# Mutating an antibody Fv against a Eubacteriales restriction endonuclease

The target is a restriction endonuclease from unclassified Eubacteriales, possibly a single domain of it.

Target sequence: MDGREFERFCAMLLQKNGFTKVQLTQASGDQGVDILAEKGGVQYAIQCKCYSSDLGNTPVQEVNAGRMIYGRHVGVVMTNRYFTRGAKEAAAQTNVLLWDRDTMKDFMRNI

Starting Fv, numbered sequentially along each chain: VH: EVQLQQSGAELVRPGALVKLSCKASGFSLTDHGMHWVKQRPEQGLELIGWIDPEFGIPIYDPKFQDKASITADTSSNTAYLQLSSLTSEDTAVYYCARGSQNNLDYWGQGTTLTVSS VL: DIKMTQSPSSMSASLGESVTITCKASRDLGYDISWYQQKPWKSPKTLIYYADELQDGVPSRFSGSGSGQDYSLTISSLESDDTATYYCLQNQDEPGTFGSGTKLELK

Predicted starting complex, target first:
Amino acid sequence: MDGREFERFCAMLLQKNGFTKVQLTQASGDQGVDILAEKGGVQYAIQCKCYSSDLGNTPVQEVNAGRMIYGRHVGVVMTNRYFTRGAKEAAAQTNVLLWDRDTMKDFMRNI
Amino acid sequence: EVQLQQSGAELVRPGALVKLSCKASGFSLTDHGMHWVKQRPEQGLELIGWIDPEFGIPIYDPKFQDKASITADTSSNTAYLQLSSLTSEDTAVYYCARGSQNNLDYWGQGTTLTVSS
Amino acid sequence: DIKMTQSPSSMSASLGESVTITCKASRDLGYDISWYQQKPWKSPKTLIYYADELQDGVPSRFSGSGSGQDYSLTISSLESDDTATYYCLQNQDEPGTFGSGTKLELK
Repeated sequence: MDGREFERFCAMLLQKNGFTKVQLTQASGDQGVDILAEKGGVQYAIQCKCYSSDLGNTPVQEVNAGRMIYGRHVGVVMTNRYFTRGAKEAAAQTNVLLWDRDTMKDFMRNI
Repeated sequence: EVQLQQSGAELVRPGALVKLSCKASGFSLTDHGMHWVKQRPEQGLELIGWIDPEFGIPIYDPKFQDKASITADTSSNTAYLQLSSLTSEDTAVYYCARGSQNNLDYWGQGTTLTVSS
Repeated sequence: DIKMTQSPSSMSASLGESVTITCKASRDLGYDISWYQQKPWKSPKTLIYYADELQDGVPSRFSGSGSGQDYSLTISSLESDDTATYYCLQNQDEPGTFGSGTKLELK
């Protein structure tokens, strides 16, 4: 397992935080998107990463491409870790939000 | 001072189940990942997997997916490795190691597991 | 899965020489590689992290280099205390993968 288990945990957190139409994508053939969700009229494509180290720019690039394939307004990388400066710079150049460990802990307060 | 204290050597029979422990001191497990590493005699290091104790979700190398179960108890600041259906191939030294940024910066002393009939 | 090819598997060298140990990854690692030294009957210890950053307390005669898929650990001015097995570890993708190790012996 269990990157898939982390994806399910993230989906549950989103549901508890007011996101709707929360759907896990297929485990195989991943287009850099693990979850589709909506909130406030905004459509999200979300990649979930459970890593032992901080995340660089690769997940940002992957979810931005996947966002376009799924026709979503905003891409997101959700993680149990933090983002490097390079990842933050890449996200600033794209429609990708970075939800790091602190953001995840904030979501966990609502469950 | 950061320390990882592992449980003592184990001698077990094939088919048994064993649970190894790694107690952390000098830091909180909620701040770091905990890794488990296997080294068979005359063999290299193999990463079994790791856990982020804050979220309680372990990640495994596929080779160990059906062999190992990694857990953590943040209240006792202790991580665990459970190995099931033991065979002679599980005879090895098992290390716990603390994850930081992109390396394993502190290691336990190792626990020797011997599986013999 | 990222595969790591470490070479050589073993080597002998003389005091004062320099040696280079290499790891080739199946994908671009960026800076996400670290190097470990393990002496007989001891736990591994970190030498290099982030590809080329020296761990505190490690002599400067150890150095890391490389980028993309090709990385090296260089040990200059070899000392008898350097007899050990050396491993690379990638953590660009989960789970991390160790190289197979390089056993270094001093003549």

All structures and outcomes here are computed predictions, and none comes from an experiment.

## Light-chain G30E

This mutation is predicted to improve binding greatly over the starting design. Gly30, in CDR-L1, has no lasting contact with the target, whereas Glu30 hydrogen-bonds to the backbone of target Asn57 and Thr58 and to the Thr58 side chain. These residues begin a helix, where exposed backbone NH groups probably welcome a carboxylate. Heavy-chain Tyr60 also engages target Asp2, and light-chain Asp32 bonds to target Ser53. The design becomes the incumbent.

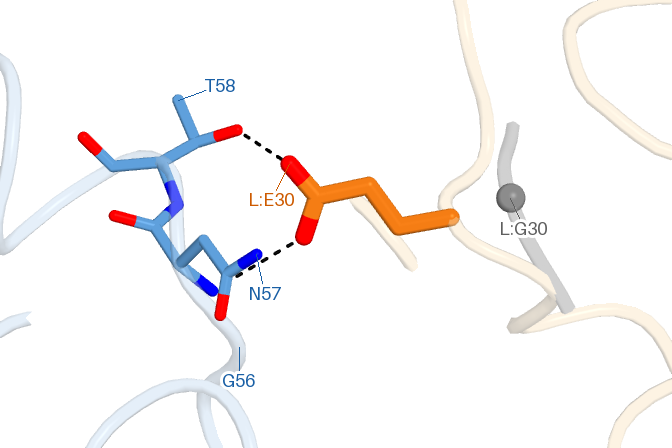
Light-chain G30E beside target Gly56, Asn57 and Thr58, with the old side chain gray, the new one orange and the target blue. These views use one predicted model apiece and draw its polar contacts as dashes; a bond that most other predictions lack is treated as absent in the text.

## Heavy-chain N102L and light-chain E94V

The pair is expected to be a much weaker binder than the incumbent, and no reliable complex emerges. Heavy-chain Asn102 in CDR-H3 only grazes target Ser53, but light-chain Glu94 in CDR-L3 lies against target Tyr51 and hydrogen-bonds to the backbone and side chain of Ser52. Valine cannot supply those bonds, which makes it the likelier culprit, though the leucine may contribute.

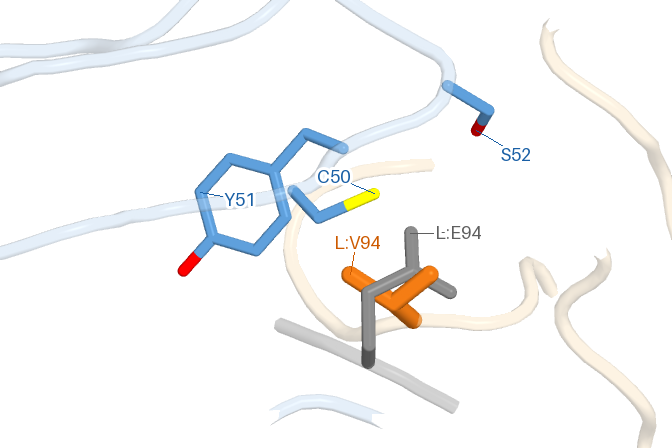
Light-chain E94V with target Cys50, Tyr51 and Ser52.

## Heavy-chain W50A and light-chain Q92W

Together these are predicted to impair binding severely, leaving the placement of the Fv uncertain. Heavy-chain Trp50 in CDR-H2 covers target Cys50, Tyr51 and Ser52, a surface alanine is too small to span. Light-chain Gln92 just brushes target Tyr51 and Thr58, and tryptophan may crowd that spot. Either mutation could be responsible.

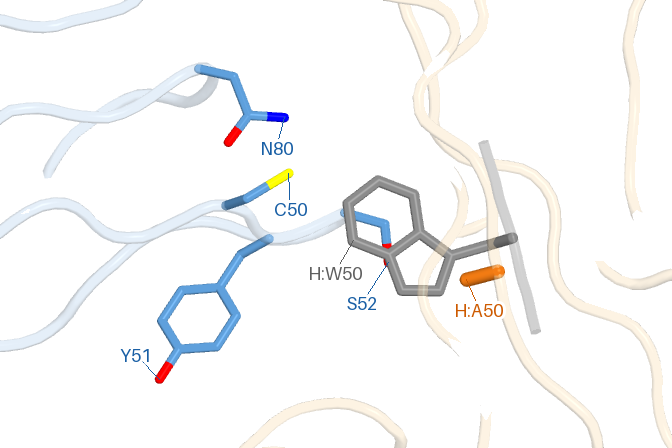
Heavy-chain W50A with target Cys50, Tyr51, Ser52 and Asn80.

## Light-chain D32H and D93S

This design is expected to be a weaker binder. In CDR-L1, His32 trades the aspartate's hydrogen bond with target Ser53 for one with the Asp54 backbone. In CDR-L3, the shorter Ser93 loses the bond that Asp93 makes to target Tyr51. Light-chain Asn91 also lets go of target Ser52, and heavy-chain Tyr60 loses its bond to target Asp2. The new contact apparently cannot offset these losses, so the incumbent stays.

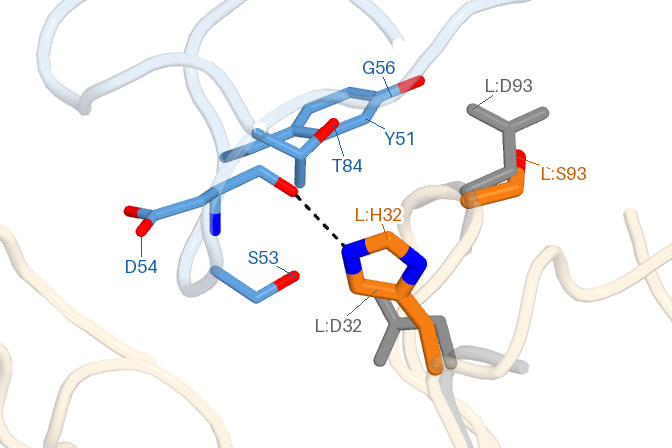
Light-chain D32H and D93S with target Tyr51, Ser53, Asp54, Gly56 and Thr84.

## Heavy-chain D52F

Phenylalanine here is predicted to impair binding drastically, and no convincing bound arrangement is found. Asp52, in CDR-H2, hydrogen-bonds to target Asn80 and forms a salt bridge with target Arg101. A bulky nonpolar ring can do neither, and would probably leave those polar groups without a partner.

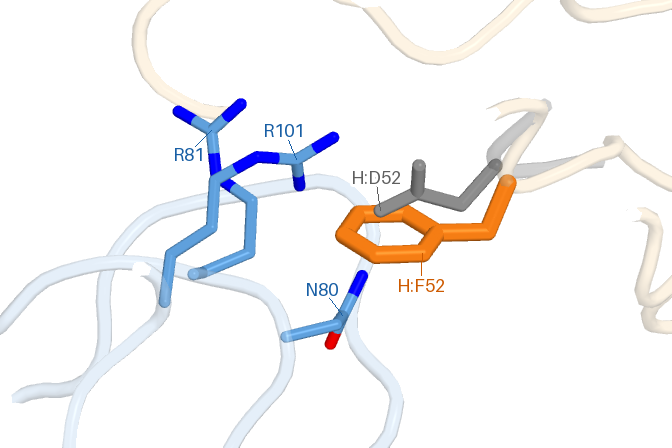
Heavy-chain D52F laid onto the earlier design's pose, with target Asn80, Arg81 and Arg101.

## Heavy-chain D52N

The asparagine design is also expected to be a far weaker binder, again without a dependable complex. Asparagine is close to aspartate in size and can still hydrogen-bond, so bulk alone cannot explain the sensitivity of this position. The likely requirement is the carboxylate, with its negative charge facing target Arg101.

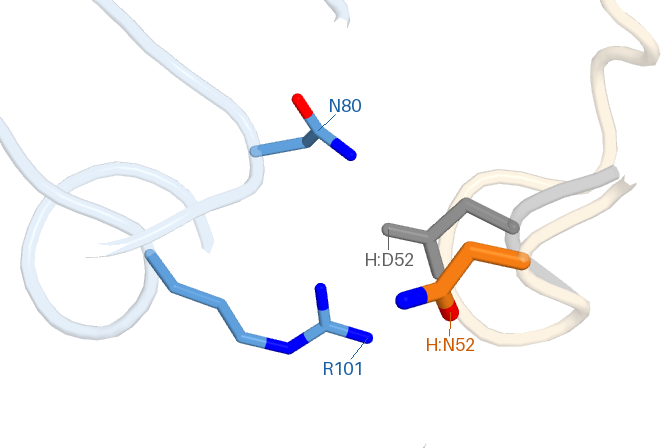
Heavy-chain D52N laid onto the earlier design's pose, with target Asn80 and Arg101.

## Heavy-chain E54K and F55V

These CDR-H2 mutations are predicted to impair binding heavily, with no well-defined docking. Glu54 rests against target Lys105, where another lysine could be repelled. Phe55 nestles among target Phe9, Asn80, Arg101, Met104 and Met108, a largely helical patch that valine would fill poorly. Both explanations are plausible, and this design cannot separate them.

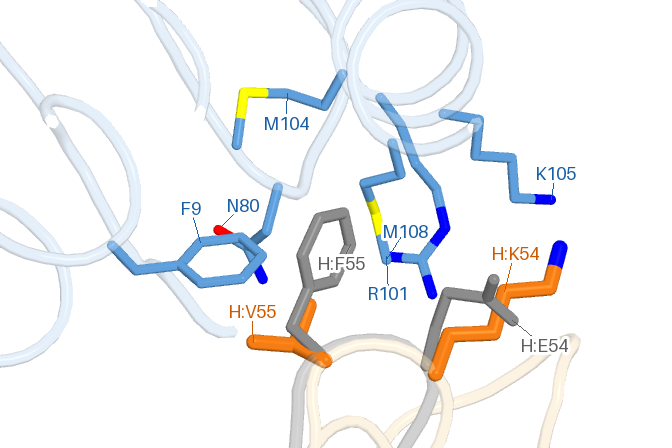
Heavy-chain F55V and E54K laid onto the earlier design's pose, with target Phe9, Asn80, Arg101, Met104, Lys105 and Met108.

## Light-chain E94Y

With tyrosine at this position, the Fv is expected to be a weaker binder. Tyr94 makes a hydrogen bond through its backbone to target Tyr51, but gives up the glutamate's hold on target Ser52. Heavy-chain Ile59 and Tyr60 also come away from target Asp2.

Some contacts appear, including heavy-chain Asn102 with the target Asp54 backbone and light-chain Tyr50 with target Thr84, yet they do not seem to compensate. This single mutation suggests that Glu94 matters in its own right, and the incumbent keeps it.

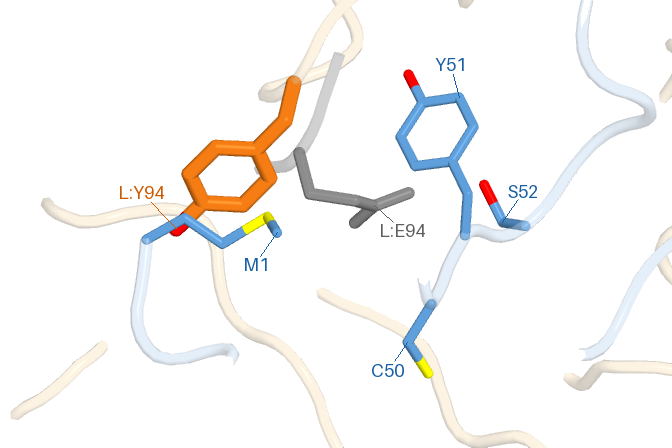
Light-chain E94Y with target Met1, Cys50, Tyr51 and Ser52.

## Heavy-chain P58I

This CDR-H2 mutation is predicted to improve binding, and it is carried forward. Pro58 only skims target Asp2, while Ile58 forms a backbone-to-backbone hydrogen bond with target Met1. Proline has no amide hydrogen and restricts the chain, so the benefit may come from freeing the backbone more than from the isoleucine side chain.

Nearby in the heavy chain, Gly56 also pairs with the Met1 backbone, and Ile57 settles against target Cys50 and Asn80. In exchange, Phe55 leaves target Phe9 and Tyr60 leaves target Asp2.

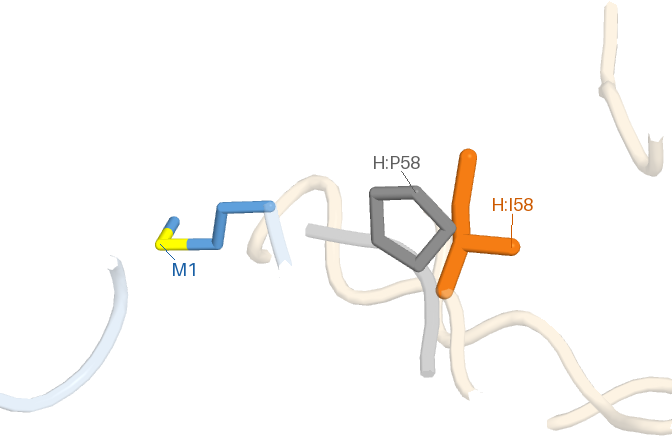
Heavy-chain P58I with target Met1.

## Heavy-chain G33V and light-chain N91T

The design with both mutations is expected to be a stronger binder and takes over as the incumbent. Heavy-chain Gly33 in CDR-H1 has no persistent contact, whereas Val33 sits against target Ser52, plausibly filling a gap. Light-chain Thr91 keeps the hydrogen bond that the Asn91 backbone makes to target Ser53. The valine provides the more visible change, but neither mutation is tested alone.

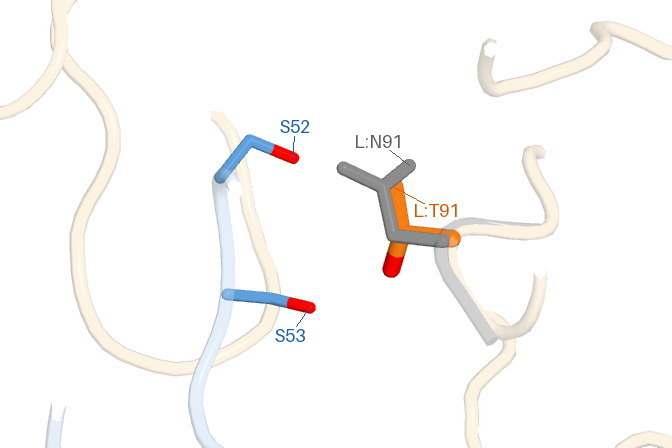
Light-chain N91T with target Ser52 and Ser53.

## Heavy-chain G56K and S100Q

Predicted binding is essentially unchanged by this pair. Lys56 preserves the glycine's main-chain bond to target Met1, which needs no particular side chain. Gln100 in CDR-H3, like the serine before it, only brushes target Arg81. The longer side chains seem to find nothing new to hold, and neither is kept.

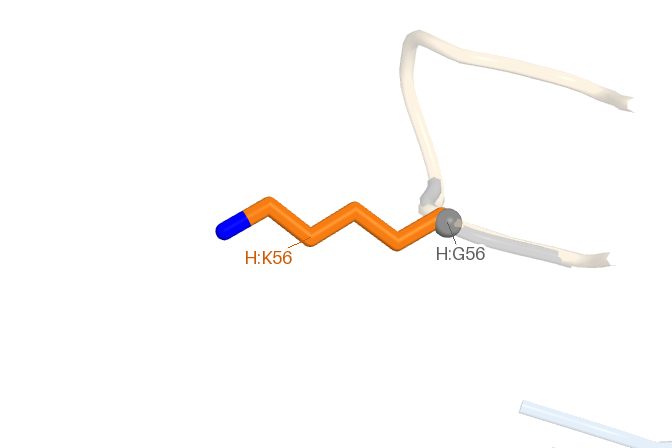
Heavy-chain G56K, with no target residue close enough to be drawn.

## Light-chain E30H and T91A

This design is expected to bind about as well as the incumbent, which stays. His30 retains a hydrogen bond to target Thr58 but lacks the glutamate's bonds to the Asn57 and Thr58 backbone. The backbone of Ala91 bonds to target Tyr51 instead of Ser53. The contacts do not explain why these losses cost so little. Position 30 may mainly need a polar group that reaches Thr58, or the mutations may offset each other.

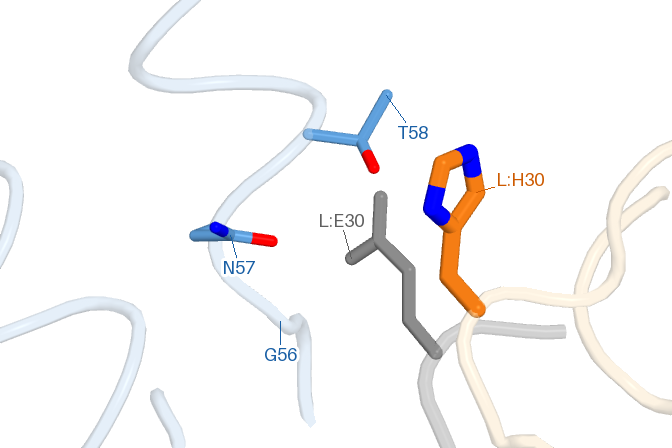
Light-chain E30H with target Gly56, Asn57 and Thr58.

## Heavy-chain G99M and light-chain G96P

Replacing these glycines is predicted to improve binding, giving a new incumbent. Neither has a stable target contact beforehand. Heavy-chain Met99 in CDR-H3 now lies against target Ser53, while light-chain Pro96 just reaches target Ser52 and may stiffen CDR-L3.

In the heavy chain, His35 gains a hydrogen bond to target Ser52, Asn102 meets Asp54 and Phe55 meets Lys105. Heavy-chain Gln101 loses its backbone bond to target Asp54, light-chain Gln92 its backbone bond to Tyr51, and light-chain Tyr50 its contact with Thr84. A snugger fit around the target's serines may explain the net gain, which belongs to the pair.

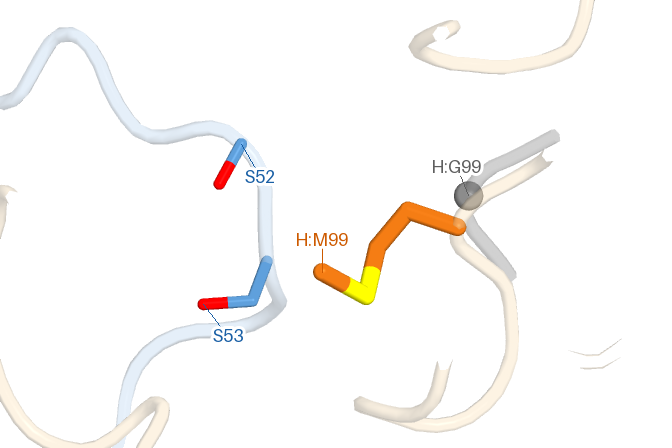
Heavy-chain G99M with target Ser52 and Ser53.

## Heavy-chain D52W and light-chain E94S

A much weaker binder is expected from this combination, for which no trustworthy complex is obtained. Heavy-chain Trp52 removes the carboxylate that engages target Asn80 and Arg101. Light-chain Ser94 is probably too short to reproduce the glutamate's bonds to target Ser52. Both positions are sensitive to single mutations, so both may contribute.

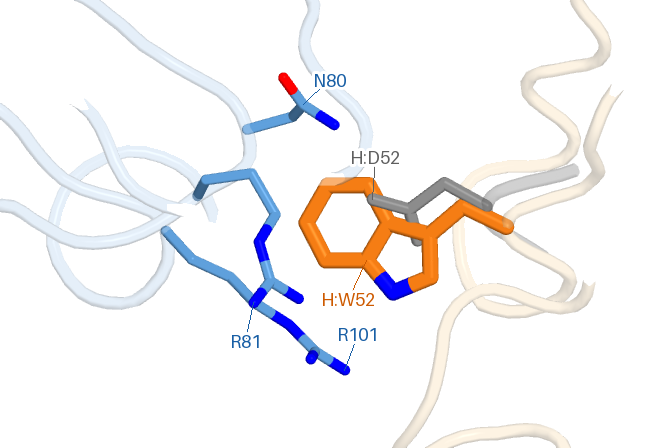
Heavy-chain D52W with target Asn80, Arg81 and Arg101.

## Heavy-chain W50Y and M99D

These mutations are predicted to impair binding sharply, even though new polar contacts form. Tyr50 still touches target Tyr51 and Ser52 and hydrogen-bonds to the Cys50 and Ser52 backbone, but lacks the tryptophan's packing against Cys50. Asp99 swaps the methionine's contact with target Ser53 for a salt bridge to Arg81. Heavy-chain His35 loses target Ser52, and Phe55 loses target Lys105.

Polar groups must shed water to pair up, so the new bonds may not repay the lost packing. The blame cannot be assigned to either mutation alone, and both are dropped.

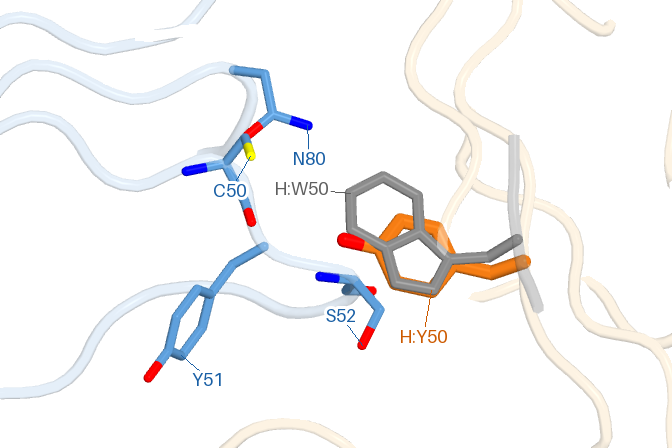
Heavy-chain W50Y with target Cys50, Tyr51, Ser52 and Asn80.

## The final design and what the target favors

The best design carries heavy-chain G33V, P58I and G99M with light-chain G30E, N91T and G96P. It is expected to be a much stronger binder than the starting Fv, and its interface is modelled with confidence.

Final sequence: VH: EVQLQQSGAELVRPGALVKLSCKASGFSLTDHVMHWVKQRPEQGLELIGWIDPEFGIIIYDPKFQDKASITADTSSNTAYLQLSSLTSEDTAVYYCARMSQNNLDYWGQGTTLTVSS VL: DIKMTQSPSSMSASLGESVTITCKASRDLEYDISWYQQKPWKSPKTLIYYADELQDGVPSRFSGSGSGQDYSLTISSLESDDTATYYCLQTQDEPPTFGSGTKLELK

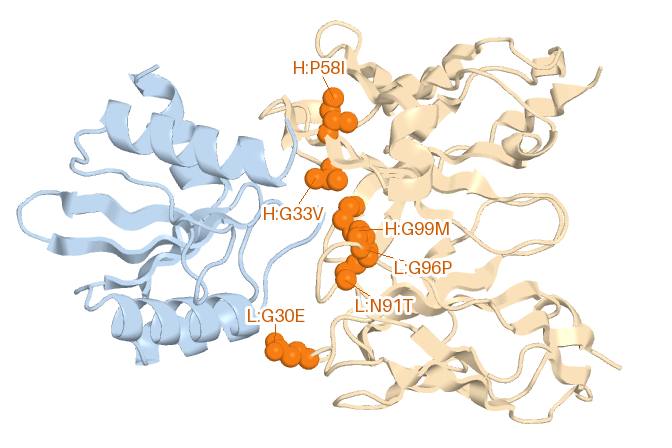
The whole final complex, with the target pale blue, the binder pale orange and side chains that differ from the start as orange spheres.

The predictions favor a carboxylate at heavy-chain 52 for target Asn80 and Arg101, and glutamate at light-chain 94 for target Tyr51 and Ser52. They also favor a polar side chain at light-chain 30 that reaches target Thr58, with glutamate the best supported. Replacing proline at heavy-chain 58 allows backbone pairing with target Met1, though that contact could differ if the native chain extends further.

On evidence from paired mutations, the target loop from Cys50 to Asp54 prefers close, largely nonpolar cover from heavy-chain Trp50, Val33 and Met99, with light-chain Asp93 bonding to Tyr51. The helical patch around target Met104 and Met108 suits the ring of heavy-chain Phe55. Heavy-chain 56 and 100 and light-chain 91 appear more tolerant.

The predictions argue against neutralizing heavy-chain Asp52 or replacing light-chain Glu94 and, less directly, against shrinking the aromatic anchors, placing a positive charge beside target Lys105, or trading close packing for extra polar bonds.